How can an antibody grip a surface where nonpolar side chains lie among charged and polar ones? This mostly helical site on the bacterial ribonuclease VapC offers valines, leucines and a proline to cover, but also arginines, a glutamate and glutamines that need polar partners if they lose their water.

Target sequence: MTGSAARTHLLDGNVLVALVVPEHVHHLPARSWFRGAPSFATSPTVQGTLLRLLLRSGSGITQARQVLASVVAHARHEQWLDDLSYSDVELVHVIGHRQVTDAYLAQLARSRGGLVATFDGAFAQVAPDVAVLLPR

Starting antibody Fv: VH: QITLKESGPTLVKPTQTLTLTCTFSGFSLDIDDVAISWIRQPPGKALEWLALIKDDLIKLNNPSLKSRLTVTKDTSKNQVVLTMTNMDPVDTATYYCARSYRRNYLDYWGQGTLVTVSS VL: DIQMTQSPSSLSTSVGDRVTITCRASQGISNYLAWYQQKPGKAPKLLIYEASSLQSGVASRFSGSGSGTDFTFTISSLQPEDVATYFCQQAKQKFLTFGQGTKLEIK

Here is the predicted structure of the unmutated complex.
Amino acid sequence: MTGSAARTHLLDGNVLVALVVPEHVHHLPARSWFRGAPSFATSPTVQGTLLRLLLRSGSGITQARQVLASVVAHARHEQWLDDLSYSDVELVHVIGHRQVTDAYLAQLARSRGGLVATFDGAFAQVAPDVAVLLPR
Amino acid sequence: QITLKESGPTLVKPTQTLTLTCTFSGFSLDIDDVAISWIRQPPGKALEWLALIKDDLIKLNNPSLKSRLTVTKDTSKNQVVLTMTNMDPVDTATYYCARSYRRNYLDYWGQGTLVTVSS
Amino acid sequence: DIQMTQSPSSLSTSVGDRVTITCRASQGISNYLAWYQQKPGKAPKLLIYEASSLQSGVASRFSGSGSGTDFTFTISSLQPEDVATYFCQQAKQKFLTFGQGTKLEIK
């Protein structure tokens, strides 16, 4: 049933934060999208981004770890590995430093036949084959 | 009309597991930007927050109680369930469920249920 | 954890008097603070949120002020029905913590 038409979406860090922080400006659109989404994935890179953003917003580390645990335990969650070297990632079209992580996440999704959910239009332009720009 | 009500046993023996149910009406955890918190108050003492749940992604437990707490919801019944393992006489308290909104201000409370832990 | 220190622990005063209760947070919490009233045998009732905003249906004699770490709750003119215990609560972190409470009695 999980054929090519129902592809798993790797969440970028901002989408993940928007889903789990009710005060986030994109919380409602992220949750609306999530209700209709198939399986979703996170990798250690995205999980690390979540923890950093929660701490920056004033959460304690114990709270941030519980938030991550709830994400990882979710019934539709898939744990993906960061099993690609950057030496194997397509970087020829990367111009700015912010695009490096995006390119990695895009390559990770390609290697698994999945997609990447993002609120970042620039990310969607760099990787139009796998990046899905969520409504705002 | 927003209401919350706690139900469950009022007497529990040490080491047993406590299960409390919060039944609510007048709002939806799925639609409204709200959550349910559990709070307890030992006789004559301060309030202690135990847990919060909105859905499968947004749930938190008080770290001082570690893995003793589990909180789940049943949206079809407008219920939230708190489970607390390995009860001890120091856990004797009135247990409340309350609605959390915006930054976890607790704007509506149940009447509370006194749980006594005694041999 | 953010600890909330509340003072005084108890207070006895007369009808019509001005009542002041303070709450101090162990770290900055901006204005993310609430005040609750708990009458004997009853559940707490939210009076004030965001440090100074009065909850709907709450009498105007109740007020709150402060930001950062130091917060004040005031009853401008004590009424007999205000006999209760009052608690502060920080709402900066989702791991909620409460002050120890102030028991208010009438002489």

Binder residues carry H: or L: for the heavy or light chain, target residues have no prefix, and numbering is sequential along each chain. All structures here are computed, so every effect on binding is a prediction rather than a measurement.

At the start, CDR-H2 supplies most of the interface, reaching V20, R31, Q66, S70 and H74, with help from CDR-L3 and CDR-H3. Each trial is compared with the baseline, the best design so far.

## Trial 1: Leucine in CDR-L3

What does L:F95->L do to the starting design?

It ranks lower. The phenylalanine lies against T62, Q63 and Q66, whereas the leucine variant cannot be placed reliably. At this stage, the interface may depend on the broad face of that ring.

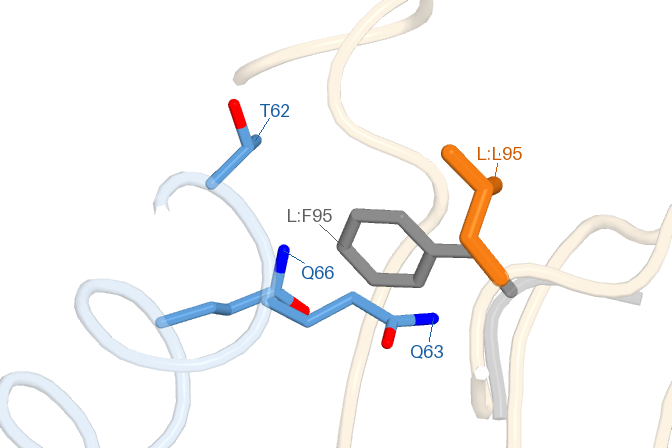
L:F95->L beside T62, Q63 and Q66, with the old side chain gray, the new one orange and target residues blue. Only one of the repeated predictions is pictured each time, with dashes for its possible hydrogen bonds; only those that persist from model to model count as bonds in the text.

## Trial 2: Two glutamates

How does H:I31->E + H:D55->E fare?

The pair ranks higher and becomes the baseline. In CDR-H2, H:E55 keeps the aspartate's salt bridge to R31, adds packing and a backbone hydrogen bond there, and hydrogen-bonds to H27. Its extra methylene plausibly supplies the reach. In CDR-H1, H:E31 only grazes R35, where isoleucine had no lasting contact.

Nearby, H:D32 gains L28 and a salt bridge to R35, while H:I58 trades P22 for V67 and some packing on V71 and H74 is lost. Acids seem to suit this arginine-bearing helix, though neither change can be credited alone.

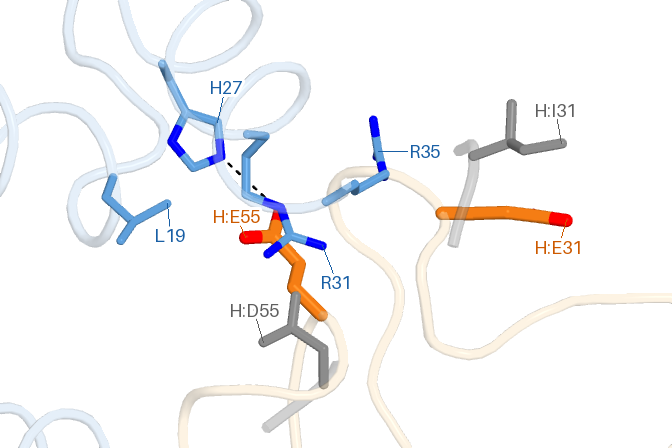
H:I31->E + H:D55->E with L19, H27, R31 and R35.

## Trial 3: An isomer in CDR-H2

Does H:I58->L, which merely moves a methyl group, matter?

Yes, the design ranks far lower. Isoleucine rests on V20 and V67, and with leucine the model finds no convincing arrangement. Since both are similarly hydrophobic, shape probably decides the fit against these valines.

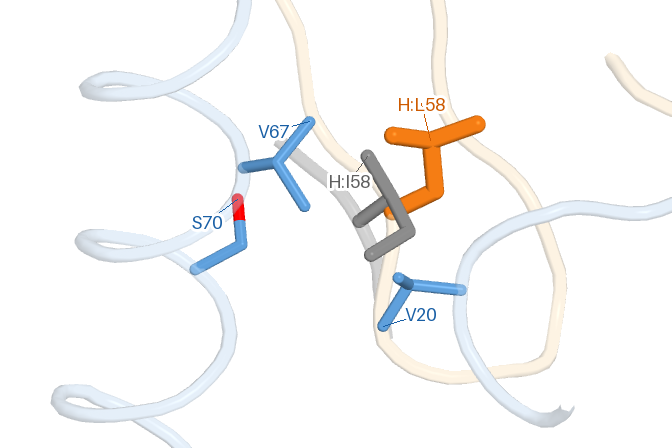
H:I58->L near V20, V67 and S70.

## Trial 4: Relocating an acid

What follows from H:D32->Y + H:L60->E?

By the model, binding is much less likely. H:D32 touches L28 and pairs with R35, while H:L60 in CDR-H2 covers Q66 and V67. The new contacts are uncertain, but losing a salt bridge or pressing a charge against valine could each be costly.

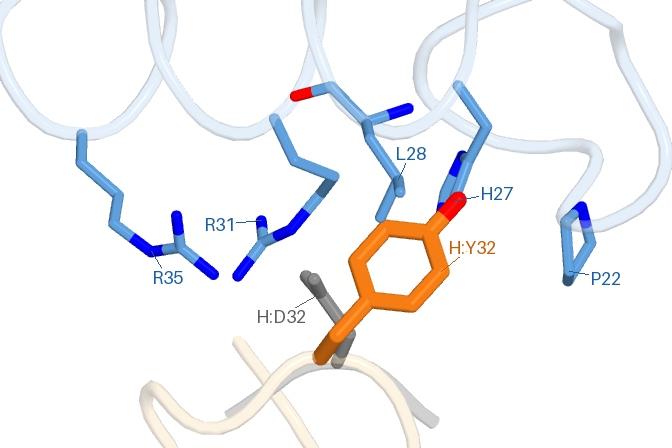
H:D32->Y, overlaid on the baseline pose, near H27, L28, R31 and R35.

## Trial 5: Adjacent leucines

Where does L:Q93->L + L:K94->L rank?

About level with the baseline, which stays. In CDR-L3, L:Q93 skims G58 and Q63, and its replacement only skims S57, G58 and S59. L:L94 exchanges lysine's packing on Q63 for faint contact with V20, P22 and V67. Hydrogen bonds elsewhere come and go, so gains and losses may cancel.

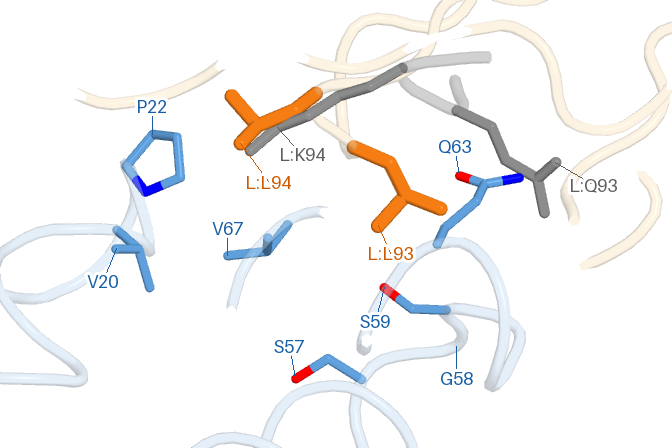
L:Q93->L + L:K94->L among V20, P22, S57, G58, S59, Q63 and V67.

## Trial 6: Arginine and phenylalanine

What is the effect of H:E31->R + H:L57->F?

This variant ranks far lower and has no dependable placement. In the baseline, H:E31 brushes R35, and H:L57 in CDR-H2 nestles against L19, F34 and H74. Arginine may repel R35, the ring may crowd the leucine's niche, or both.

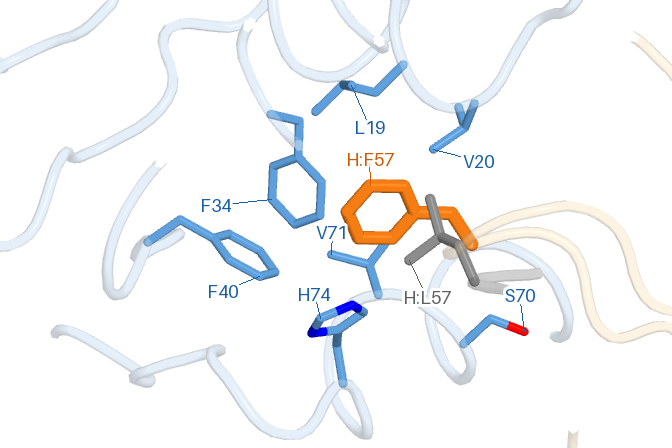
H:L57->F amid L19, F34, V71 and H74.

## Trial 7: Tyrosine and asparagine

How does the model judge H:I58->Y + H:L60->N?

It finds the design much less likely to bind. The original side chains together cover V20, Q66 and V67, and their replacements cannot be located with confidence. A bulky phenol and a small polar amide are plausibly poor partners for the valines.

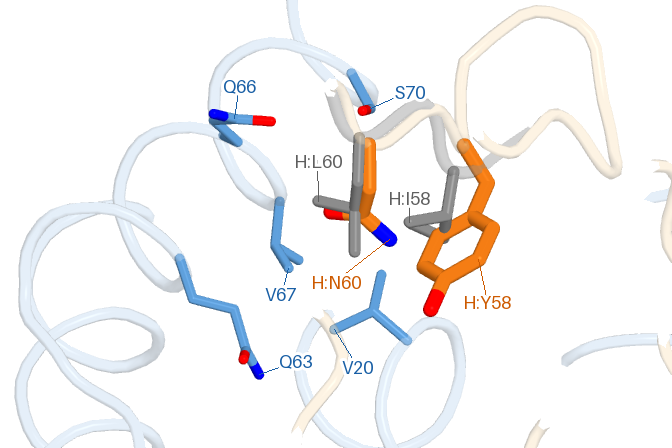
H:I58->Y + H:L60->N, overlaid on the baseline pose, near V20, Q66 and V67.

## Trial 8: Rings in CDR-L3

What happens with L:K94->W + L:F95->P?

The result ranks far lower. L:K94 meets Q63 and L:F95 spans T62, Q63 and Q66, but the variant has no clear docking arrangement. Tryptophan adds bulk and proline restricts the backbone, and this trial cannot separate their effects.

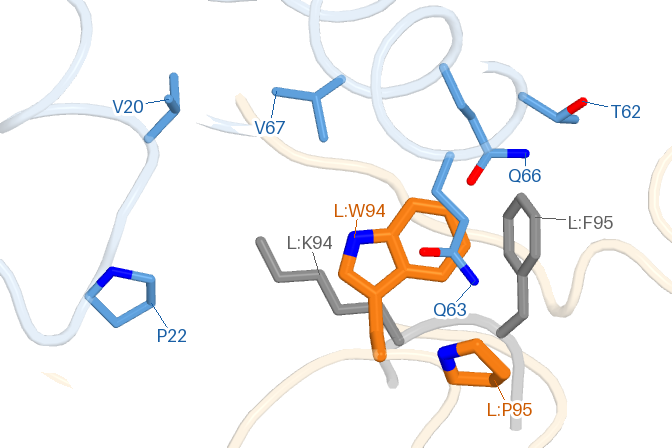
L:K94->W + L:F95->P with P22, T62, Q63 and Q66.

## Trial 9: Methionine and valine

Does H:D32->M + H:I58->V shift the prediction?

Binding becomes far less likely in the model, with the new contacts unresolved. Methionine cannot replace the aspartate's salt bridge to R35, and valine has one carbon fewer to offer V20 and V67. Either loss might be responsible.

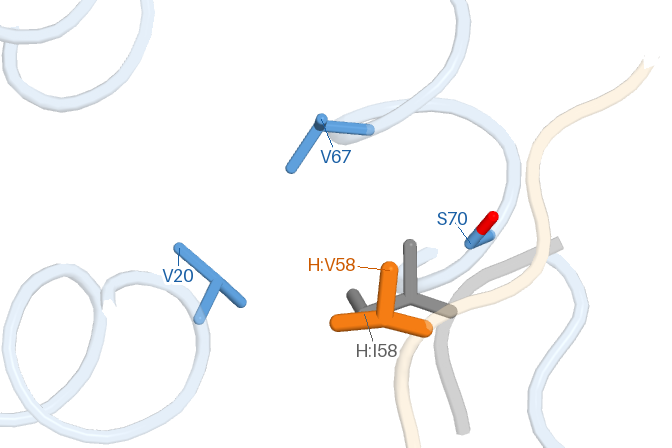
H:I58->V beside V20, V67 and S70.

## Trial 10: More negative charge

What comes of H:D32->E + H:K59->E?

It ranks far lower, without a trustworthy pose. The first change lengthens the acid paired with R35. The second reverses the charge of a CDR-H2 residue that has a backbone hydrogen bond to S70. These contacts do not settle the cause, but extra acid is evidently no general recipe.

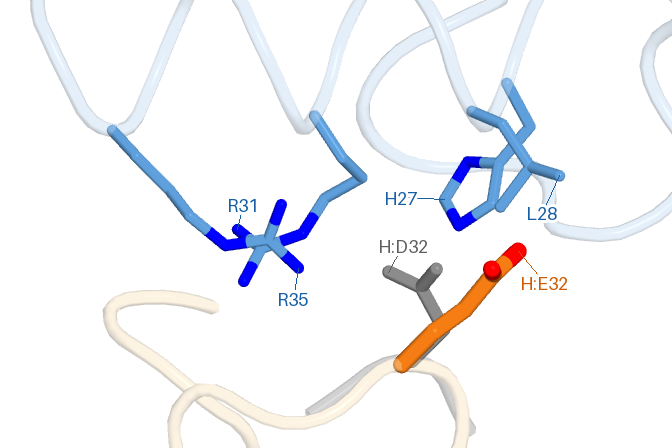
H:D32->E, overlaid on the baseline pose, with H27, L28, R31 and R35.

## Trial 11: Proline in CDR-H2

How does H:L57->P compare with the baseline?

The model makes it much less likely to bind. Leucine reaches L19, F34 and H74, while the proline variant has no settled position. Proline is shorter and lacks a backbone NH, so it may both vacate the niche and distort the loop.

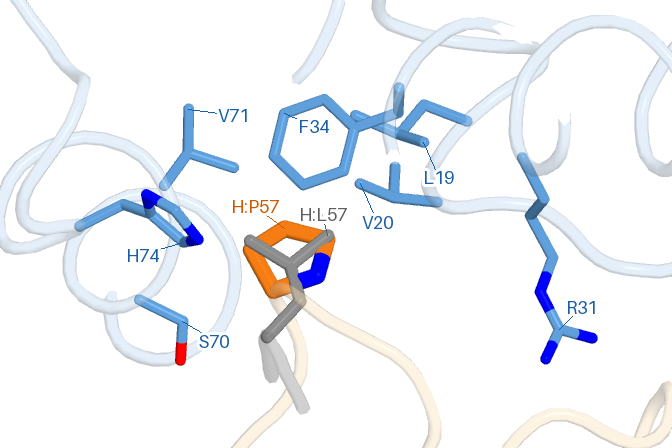
H:L57->P near L19, F34, V71 and H74.

## Trial 12: Histidine in CDR-L3

What does the exchange of rings in L:F95->H bring?

A far lower rank. Phenylalanine's contacts with T62, Q63 and Q66 give way to an uncertain pose. In this baseline, a smaller, more polar ring appears to be a poor substitute.

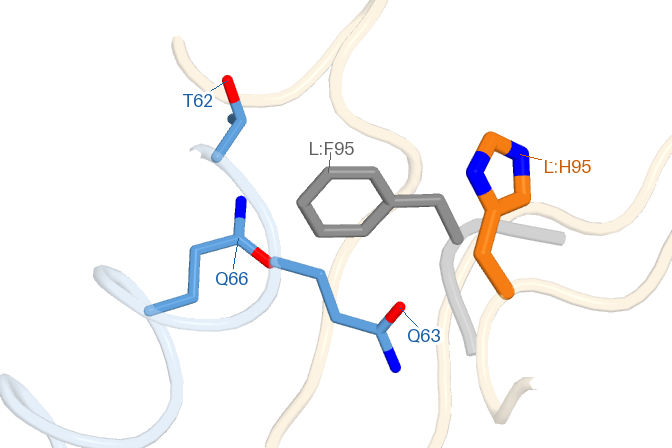
L:F95->H beside T62, Q63 and Q66.

## Trial 13: Replacing two lysines

Where does H:K59->I + L:K94->F land?

It ranks higher, and both changes are carried forward. H:I59 keeps the backbone hydrogen bond to S70, which needs no lysine side chain. L:F94 leans on P22, whereas lysine met Q63. Elsewhere, H:D32 gains a salt bridge to R31 and H:L57 loses F34.

Aromatic rings often pack well against proline, and shedding positive charge may help near the target's arginines. Each change's share is unknown.

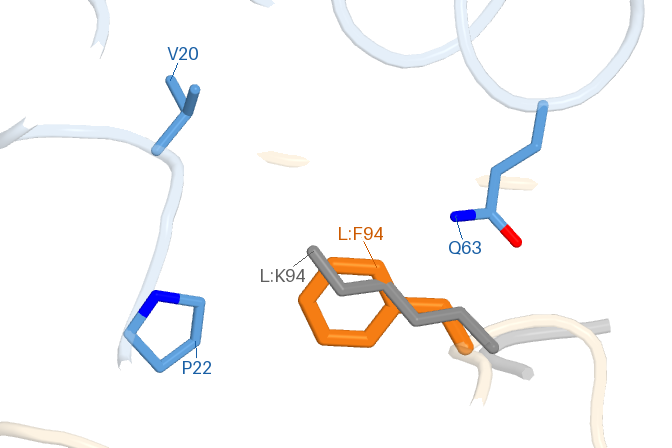
L:K94->F with V20, P22 and Q63.

## Trial 14: Another basic side chain

Does H:K54->R, which preserves charge in CDR-H2, make a difference?

By the model, it is more likely to bind, and it becomes the baseline. Lysine scarcely reaches P22, but arginine lies against it, perhaps helped by its length and flat guanidinium group.

Hydrogen bonds also appear from H:D33 to H27, H:R103 to E23 and L:Q93 to Q63, while H:D32 loses L28 and its salt bridges. The benefit may therefore involve a wider adjustment.

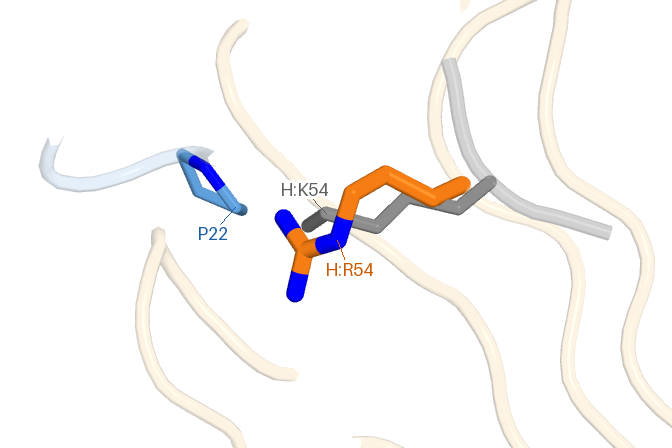
H:K54->R next to P22.

## Trial 15: Glycine in CDR-H3

What is the consequence of H:Y101->G?

The rank is essentially unchanged, and the baseline keeps tyrosine. Neither residue holds a steady contact with the target, which may be why the ring is dispensable. Neighboring H:R102 picks up P22 without evident benefit.

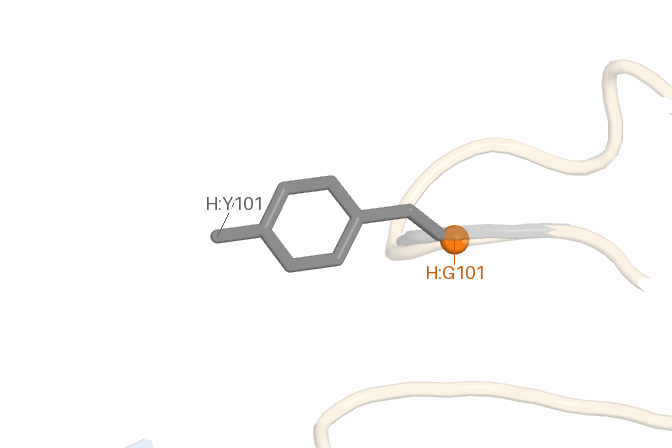
H:Y101->G, with no target residue close enough to draw.

## Trial 16: CDR-H3 and CDR-L1

How does H:L106->F + L:N31->K turn out?

The pair ranks lower. Neither position engages the target steadily before or after, and H:R102 even gains a hydrogen bond to the E23 backbone. The contacts do not explain this result.

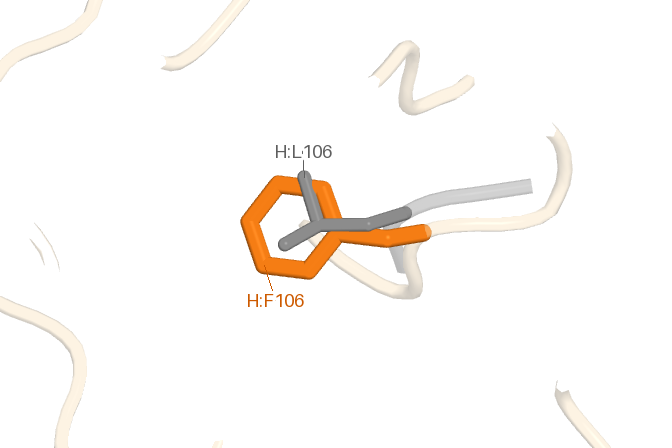
H:L106->F, with no target residue within drawing range.

## Trial 17: Proline in CDR-L3

What does L:F95->P do on its own in the present baseline?

It ranks about the same and is not adopted. Proline gives up the packing on T62, Q63 and Q66 and a backbone hydrogen bond to Q63. Meanwhile, H:D32 regains L28 and its salt bridges to R31 and R35, although some contacts to H27, V67 and E23 disappear. This interface may be able to compensate for losing the phenylalanine where earlier ones could not.

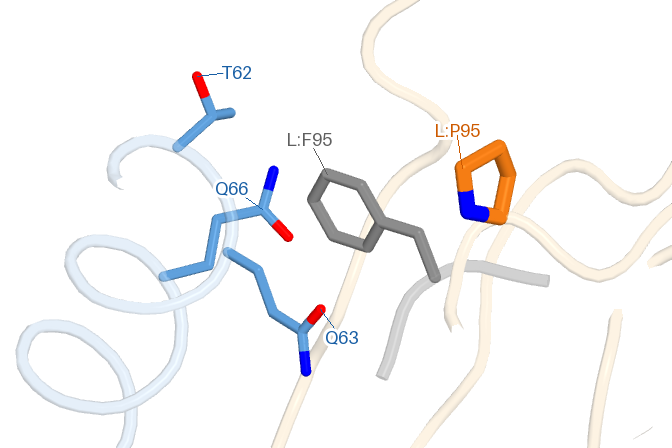
L:F95->P near T62, Q63 and Q66.

## What the site favors

The best design comes from trial 14 and ranks far higher than the start. It carries H:I31->E + H:K54->R + H:D55->E + H:K59->I + L:K94->F.

Its sequence: VH: QITLKESGPTLVKPTQTLTLTCTFSGFSLDEDDVAISWIRQPPGKALEWLALIREDLIILNNPSLKSRLTVTKDTSKNQVVLTMTNMDPVDTATYYCARSYRRNYLDYWGQGTLVTVSS VL: DIQMTQSPSSLSTSVGDRVTITCRASQGISNYLAWYQQKPGKAPKLLIYEASSLQSGVASRFSGSGSGTDFTFTISSLQPEDVATYFCQQAKQFFLTFGQGTKLEIK

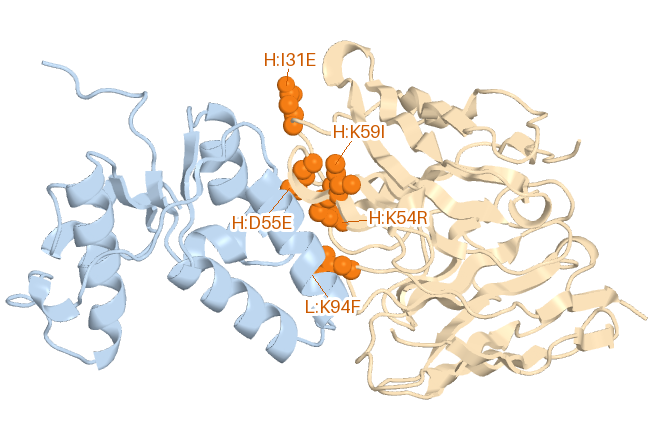
The whole final complex, with the target pale blue, the binder pale orange and side chains that differ from the start as orange spheres.

In this confidently modeled complex, CDR-H2 carries the center of the interface. The predictions favor aliphatic side chains there: H:L57 against V71 and H74, H:I58 against V20, and H:L60 against Q66 and V67, although H:L60 is never changed alone. H:I59 and H:N61 add backbone hydrogen bonds to S70 and Q66.

Around that center, they favor glutamate at H:55 for H27 and R31, arginine at H:54 for P22, and an acidic CDR-H1, while H:R103 pairs with E23. In CDR-L3, the preferred design has phenylalanine at L:94, now against the target's L54 and V67, and at L:95, where the need for it depends on the surrounding design.

The predictions argue against reshaping H:I58, placing proline at H:57 or using leucine or histidine at L:95. On the weaker evidence of paired changes, they also discourage replacing H:D32, enlarging H:L57 or making H:L60 polar.